Interviewer: The target is a thioredoxin from an Archaeoglobales archaeon: MIELNKENFDETISNGIVLVDFYSKQCGKCKLIEPILDDLSTKFNVKFAKLNVRENREIARRYGIIGLPVLILFENGKVLGKLKPKSDKEVKEFIESFLKS

The starting binder is a nanobody, numbered sequentially like the target: QVQLVETGGGLVQAGGSLRLSCVASGGTSSIIRMGWFRQAPGKERDFVAGISWEDGSTYYQDSVKGRFTISRDNAKNTVYLQMNSLKPEDTAVYYCKAVYLIDPRTFWVSFVWGRGTLVTVSS

Co-folded model of the target and the binder:
């Protein structure tokens, strides 16, 4: 997955469909979903990216990130949906609900 | 809160057809996508078909393309799954799912599932 920061975030989300995993290194649930996202990234023709919220607080505030992890799906820079996943099945089902073939 | 009720499951011979219905109620203006998933015995629940509530775009799992058709009736808040050329491997419990915005201003989503309807395809 692509690591995002304030220098590449806006460009990365501006074209196509992008899934962003908002995380921190102190977040246990974030560590649990990362291998699921890595596996799913090989199965979809979609950009998968991650952003460390502790290193990018301005971006996290912009998207109202309270509690972790949060997945946001972007299409051409616009938010399609935001999810606080409760299970690995929810992550897959979230992505599938928004992706076209 | 959105609620979903599925109907139309049953027993059918291979090559036959069934039409599933899913009626949505409560908070239906917040729905952004609806779809069908299925769970065969001993397997995980898999995506079958989906429809965008905004523009009516449809999408399908490869194994059902050309045989299954998802459609909607906005006046009845109903989504249909027309299943043609049914095969024994289509045997599963079929679940309706809705993706809805908890608050349209924040784009937080949640999911709701129906109870499921059993489809059995005999050879």
């Amino acid at each position: 997955m692509i690591e995002l920061n304030k220098e590449n975030f806006d460009e990365t989300i501006s074209n196509g469909i992008v899934l962003v995993d908002f995380y921190s290194k102190q977040c246990g649930k974030c560590k649990l979903i990362e291998p699921i996202l890595d596996d799913l990234s090989t199965k979809f023709n979609v950009k998968f990216a991650k952003l460390n919220v502790r290193e990018n607080r301005e971006i996290a505030r912009r998207y109202g990130i309270i509690g972790l992890p949060v997945l946001i799906l972007f299409e051409n820079g616009k938010v399609l949906g935001k999810l606080k996943p409760k299970s690995d099945k929810e992550v897959k089902e979230f992505i599938e609900s928004f992706l076209k073939s | 809160q959105v609620q979903l009720v599925e109907t139309g499951g049953g027993l059918v011979q291979a090559g036959g057809s069934l039409r599933l219905s899913c009626v949505a109620s409560g908070g239906t203006s917040s729905i952004i996508r609806m779809g069908w998933f299925r769970q065969a015995p001993g397997k995980e629940r898999d995506f079958v078909a989906g429809i965008s509530w905004e523009d009516g775009s449809t999408y399908y799992q490869d194994s059902v393309k050309g045989r299954f058709t998802i459609s909607r009736d906005n006046a009845k808040n109903t989504v249909y799954l027309q299943m043609n050329s049914l095969k024994p491997e289509d045997t599963a419990v079929y679940y309706c799912k809705a993706v809805y915005l908890i608050d349209p201003r924040t784009f937080w989503v949640s999911f709701v599932w129906g109870r499921g309807t059993l489809v059995t395809v005999s050879s």

Where do they meet?

Designer: At the target's strand V79 to L83, its helix from E90 to F98, and its tail. The binder's CDR3 runs along the strand, while CDR1 reaches target F98. All structures and outcomes here are computed predictions, not measurements. Each mutant is compared with the reference, the best design so far.

Interviewer: Does binding get better or worse with the binder mutations W108→Q and F111→V?

Designer: Much worse, the prediction says. In the reference, W108 lies against target V70, K82, L83 and K84, and F111 against L83, E90 and F94. The mutant has no reliable placement. Losing two large rings probably removes buried surface, but their shares can't be separated.

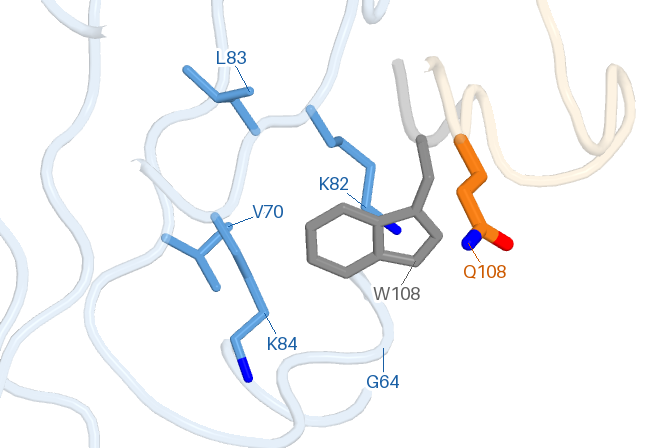
W108→Q laid onto the reference pose near V70 and K82 to K84, with the old side chain gray, the new orange and target residues blue. Dashes in these pictures mark polar contacts in a single prediction; the text goes by what most predictions agree on, which may be fewer bonds.

Interviewer: Would F111→Y hold the target more firmly?

Designer: No, less firmly in the model, and the pose becomes uncertain. Tyrosine adds only a hydroxyl, which may be hard to accommodate beside the target's nonpolar L83 and F94.

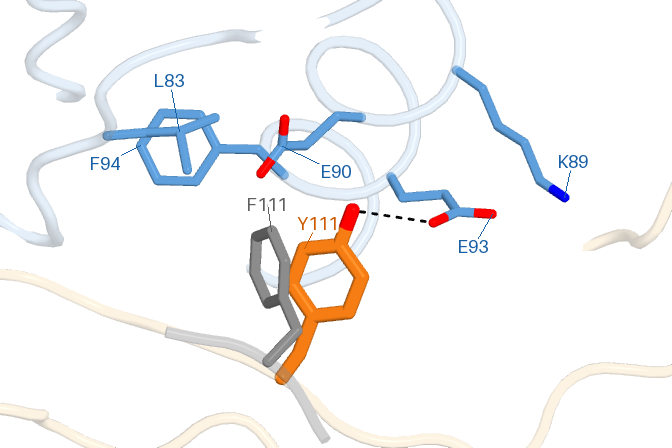
F111→Y near target L83, E90 and F94.

Interviewer: Is S57→K, in CDR2, predicted to bind more strongly?

Designer: No, it appears comparable. Serine has no lasting contact, and lysine merely grazes target K100. The two positive charges are presumably free to avoid each other in solvent.

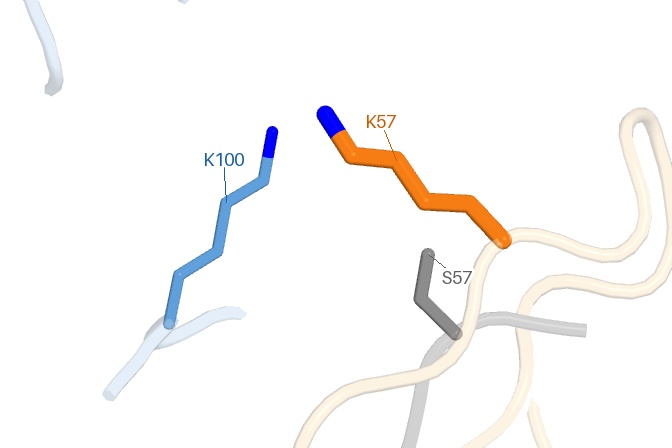
S57→K with target K100.

Interviewer: Better or worse with W108→Q alone?

Designer: Worse, by the prediction, again without a dependable pose. Glutamine is polar and flexible, and probably can't replace the broad ring spanning target V70 and K82 to K84. The drop is smaller than with F111→V alongside, suggesting that mutation has its own cost.

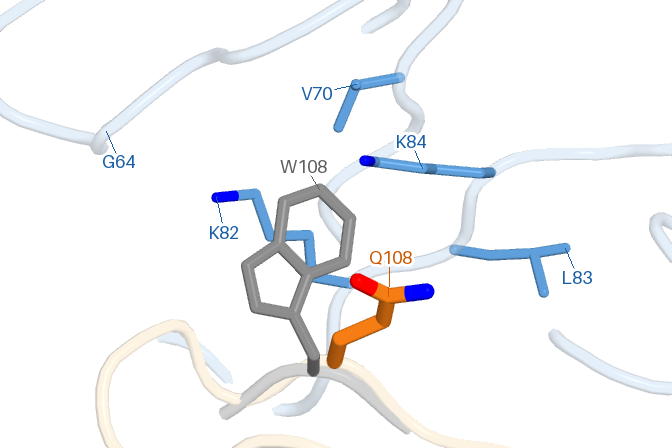
W108→Q near target V70, K82, L83 and K84.

Interviewer: Would I32→W with V99→N give a firmer grip?

Designer: No, a far weaker one is expected. Binder I32, in CDR1, and V99, in CDR3, both touch target F98, and the mutant can't be placed with confidence. Tryptophan may crowd that ring and asparagine may be too polar for it; either could be responsible.

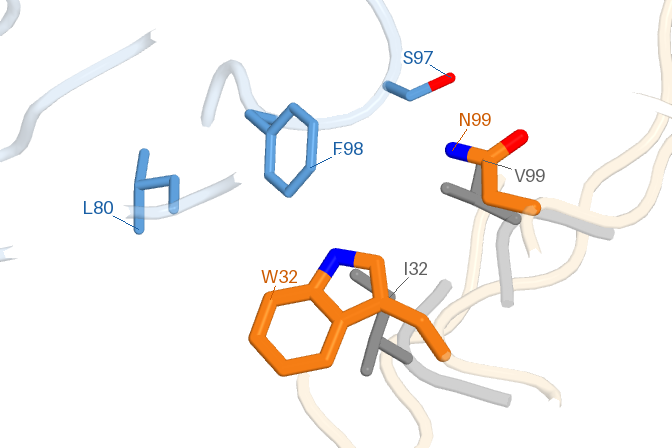
I32→W and V99→N near target L80, S97 and F98.

Interviewer: Is I32→M predicted to strengthen binding?

Designer: No, it appears to weaken it, and no clear pose emerges. Methionine is still hydrophobic, so I infer that isoleucine's compact, branched shape matters against target F98.

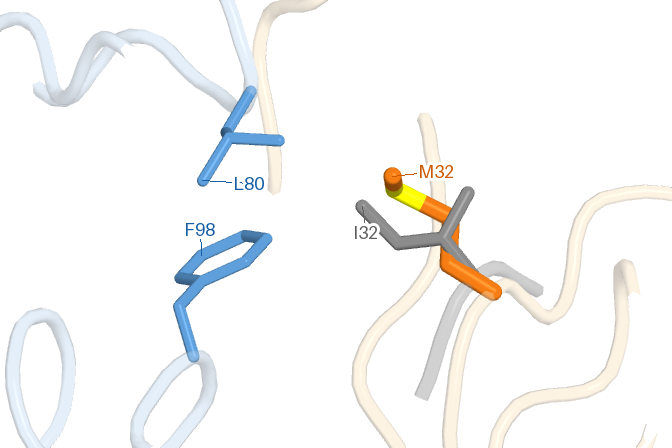
I32→M near target L80 and F98.

Interviewer: Which way does binding go with F107→P?

Designer: Toward worse, the model says, with the pose left unresolved. Binder F107 rests on target V79 and forms a backbone hydrogen bond with K82. Proline removes the aromatic ring and the backbone NH and restricts the chain, all plausible problems when pairing with a strand.

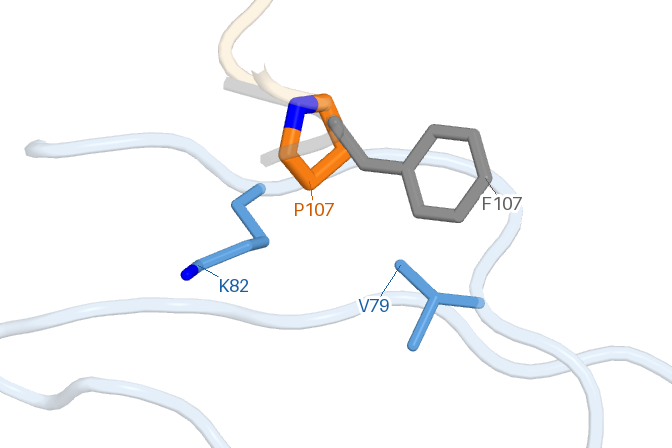
F107→P near target V79 and K82.

Interviewer: Would S57→D with W108→E hold on more firmly?

Designer: No, about as firmly as before, in the prediction. Position 57 still makes no steady contact. Glutamate 108 gives up target V70, K82 and L83 but forms a salt bridge with K84. Binder F37 also gains target E96, while T106 loses its hydrogen bond to K82. The charge pairing may offset the lost ring, though aspartate could contribute too.

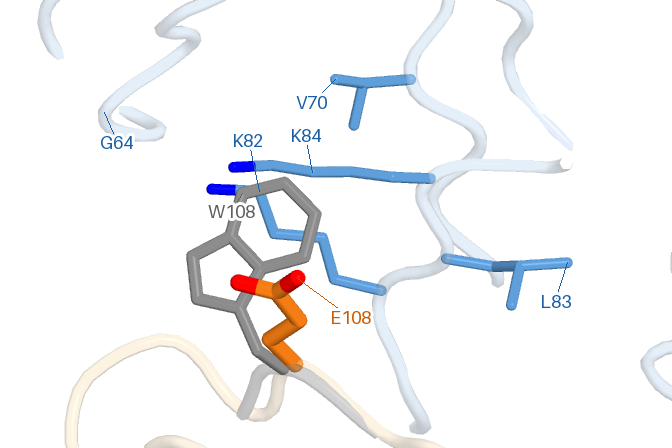
W108→E near target V70, K82, L83 and K84.

Interviewer: Is T106→N, in CDR3, predicted to bind more strongly?

Designer: Yes, it appears to, and it becomes the reference. Threonine's backbone hydrogen bond to target K82 disappears, and asparagine has no steady partner. The gains lie elsewhere: binder F47 meets target E96, D55 forms a salt bridge with K100, and T58 pairs its backbone with S101. The nanobody may settle differently, but the local contacts don't explain why.

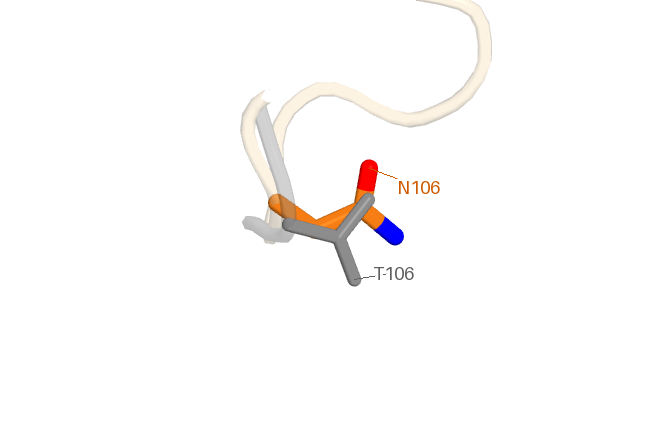
T106→N, with no target residue close enough to be drawn.

Interviewer: How does binding fare with S52→N and I102→P added?

Designer: Better, by the prediction, so both join T106→N in the reference. Neither position, in CDR2 and CDR3 respectively, holds a contact before or after, though binder V109 now touches target G81. Proline might steady the loop, but neither mutation is tried alone, so neither can take the credit.

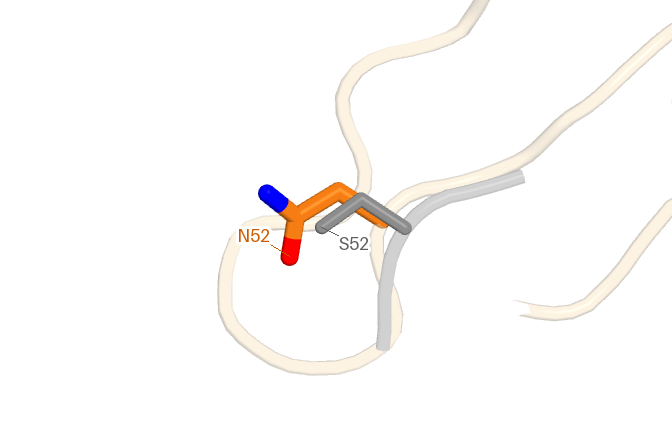
S52→N, with no target residue near enough to show.

Interviewer: Would F111→L tighten the hold?

Designer: No, it is expected to loosen it. Leucine keeps target F94 and picks up E93, but loses L83 and E90. Binder K97 and W113 gain interactions with E93, while F37, F47 and Y59 lose E93, E96 and L99 respectively. Leucine seems unable to bridge strand and helix as phenylalanine does.

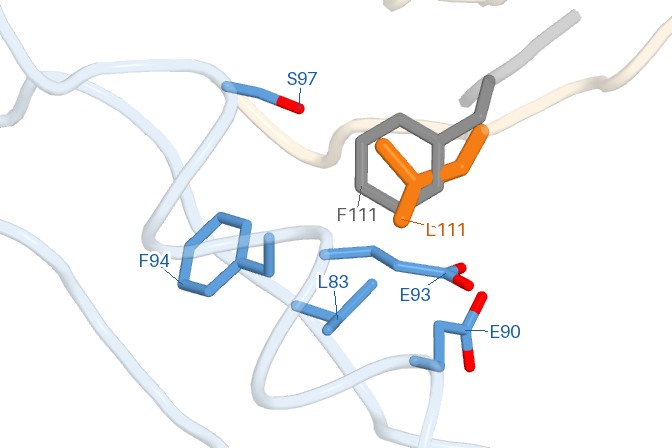
F111→L near target L83, E90, E93 and F94.

Interviewer: Is Y59→L with W108→F predicted to bind more strongly?

Designer: No, it appears far weaker. Yet leucine, in CDR2, still touches target L99, K100 and S101, and phenylalanine keeps all of tryptophan's neighbors. Binder R45 loses a salt bridge with target E93 and V109 trades G81 for F98, while R33 gains a hydrogen bond to the S97 backbone. Smaller side chains may bury less surface against the same partners, but the blame can't be assigned.

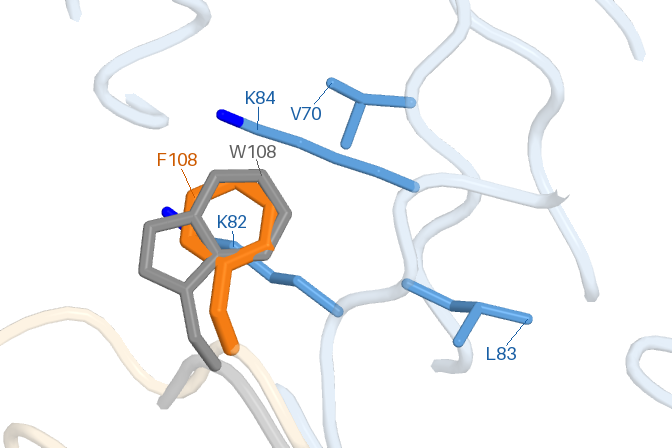
W108→F near target V70, K82, L83 and K84.

Interviewer: Better or worse with W108→Y alone?

Designer: Far worse, as modelled. Tyrosine reaches the same target residues, but binder F37, F47 and V109 lose target E93, E96 and G81 respectively. An aromatic ring alone seems insufficient; tryptophan's shape may help seat the rest of the nanobody.

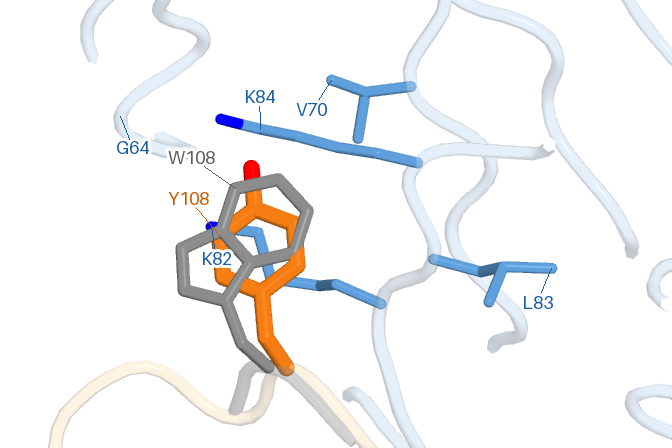
W108→Y near target V70, K82, L83 and K84.

Interviewer: Would F107→P hold more firmly on the current reference?

Designer: No, much less firmly, the model says, and it finds no trustworthy arrangement. Here F107 lies against both target V79 and K82, besides making its backbone bond. Proline probably disrupts the same strand pairing as before.

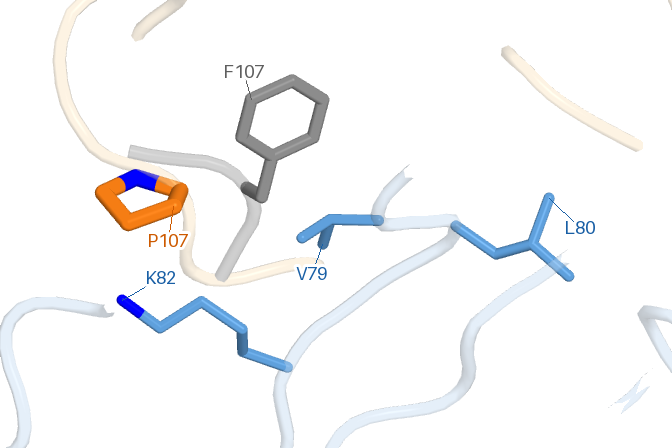
F107→P laid onto the reference pose near target V79, L80 and K82.

Interviewer: Is R33→K with V109→Y predicted to improve binding?

Designer: No, it appears much weaker, with no settled pose. Binder V109 sits against target G81, L83 and F94 while bonding to the K82 backbone, so tyrosine may be too bulky. Lysine keeps R33's charge but lacks the flat guanidinium that could lie against target F98. Either might account for the loss.

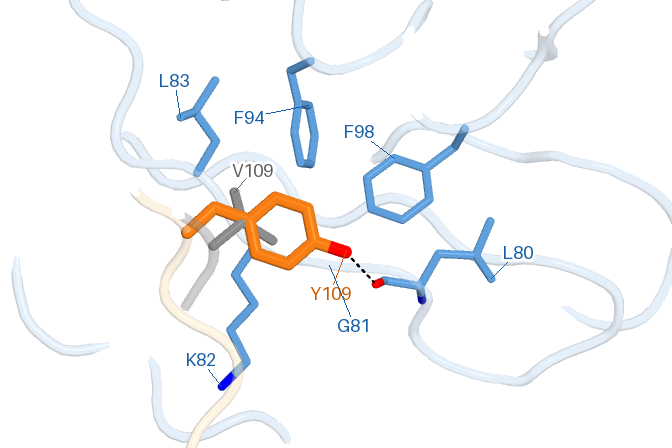
V109→Y near target G81, K82, L83 and F94.

Interviewer: Does binding get better or worse with Y59→I and W108→I?

Designer: Much worse, computationally. Isoleucine 59 keeps target L99 to S101, but isoleucine 108 touches only K82, and binder V109 loses G81. The shrinking footprint at 108, with no salt bridge in exchange, is a likely cause, though Y59→I may add to it.

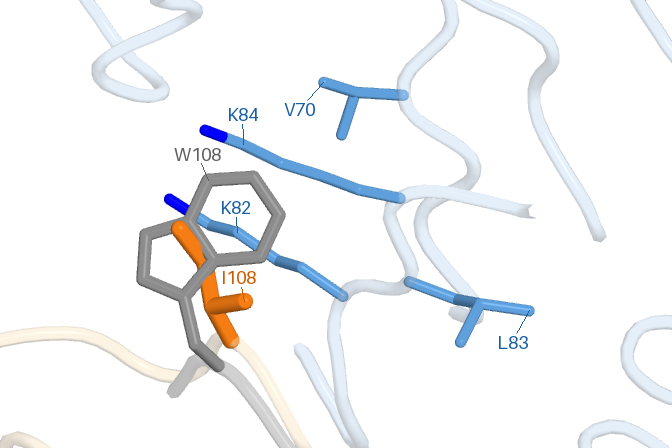
W108→I near target V70, K82, L83 and K84.

Interviewer: Would R33→Y, in CDR1, grip more firmly?

Designer: No, the predicted grip is far weaker. Tyrosine touches target S97 instead of F98, and binder V99 loses F98 too. The rigid ring seems to disturb the cluster that the flexible arginine fits into.

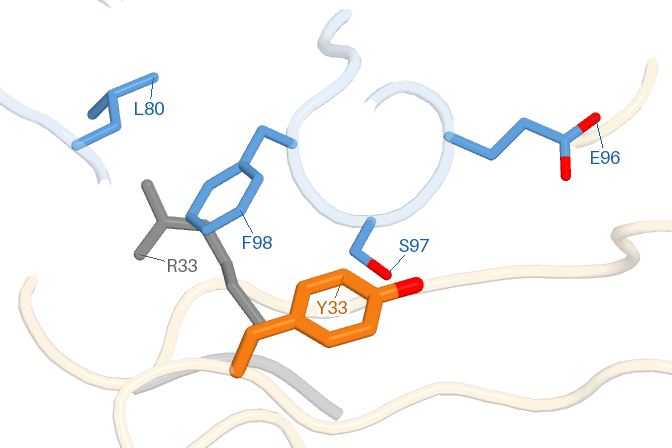
R33→Y near target S97 and F98.

Interviewer: Which design comes out best overall?

Designer: The one carrying S52→N, I102→P and T106→N: QVQLVETGGGLVQAGGSLRLSCVASGGTSSIIRMGWFRQAPGKERDFVAGINWEDGSTYYQDSVKGRFTISRDNAKNTVYLQMNSLKPEDTAVYYCKAVYLPDPRNFWVSFVWGRGTLVTVSS

It is predicted to bind far better than the start, with moderate confidence in the interface. None of its mutated residues makes a steady target contact, so their effect is presumably indirect.

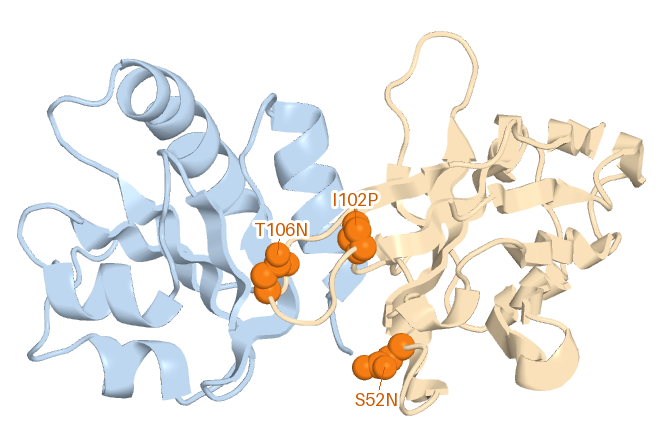
The final complex, with the target pale blue, the binder pale orange and the side chains that differ from the start as orange spheres.

Interviewer: So what does this target want from a binder?

Designer: The predictions favor a CDR3 that pairs with the target's K82 backbone through F107 and a compact V109. They favor tryptophan at 108, spread over target V70 and K82 to K84, and phenylalanine at 111, bridging L83 and F94. Glutamate at 108, paired with target K84, is the only replacement tried there that holds level, and it appears only alongside S57→D.

Around target F98, they favor branched hydrophobics at binder 32 and 99, with arginine at 33. Binder F37, R45, F47, K97 and W113 line the target helix at E93, E96 and S97, and Y59 covers the tail, though none of these is mutated alone.

They disfavor proline at 107, tyrosine at 33, 108 or 111, methionine at 32, glutamine at 108 and leucine at 111. The predicted gains come from keeping the main contact residues and varying nearby loop positions.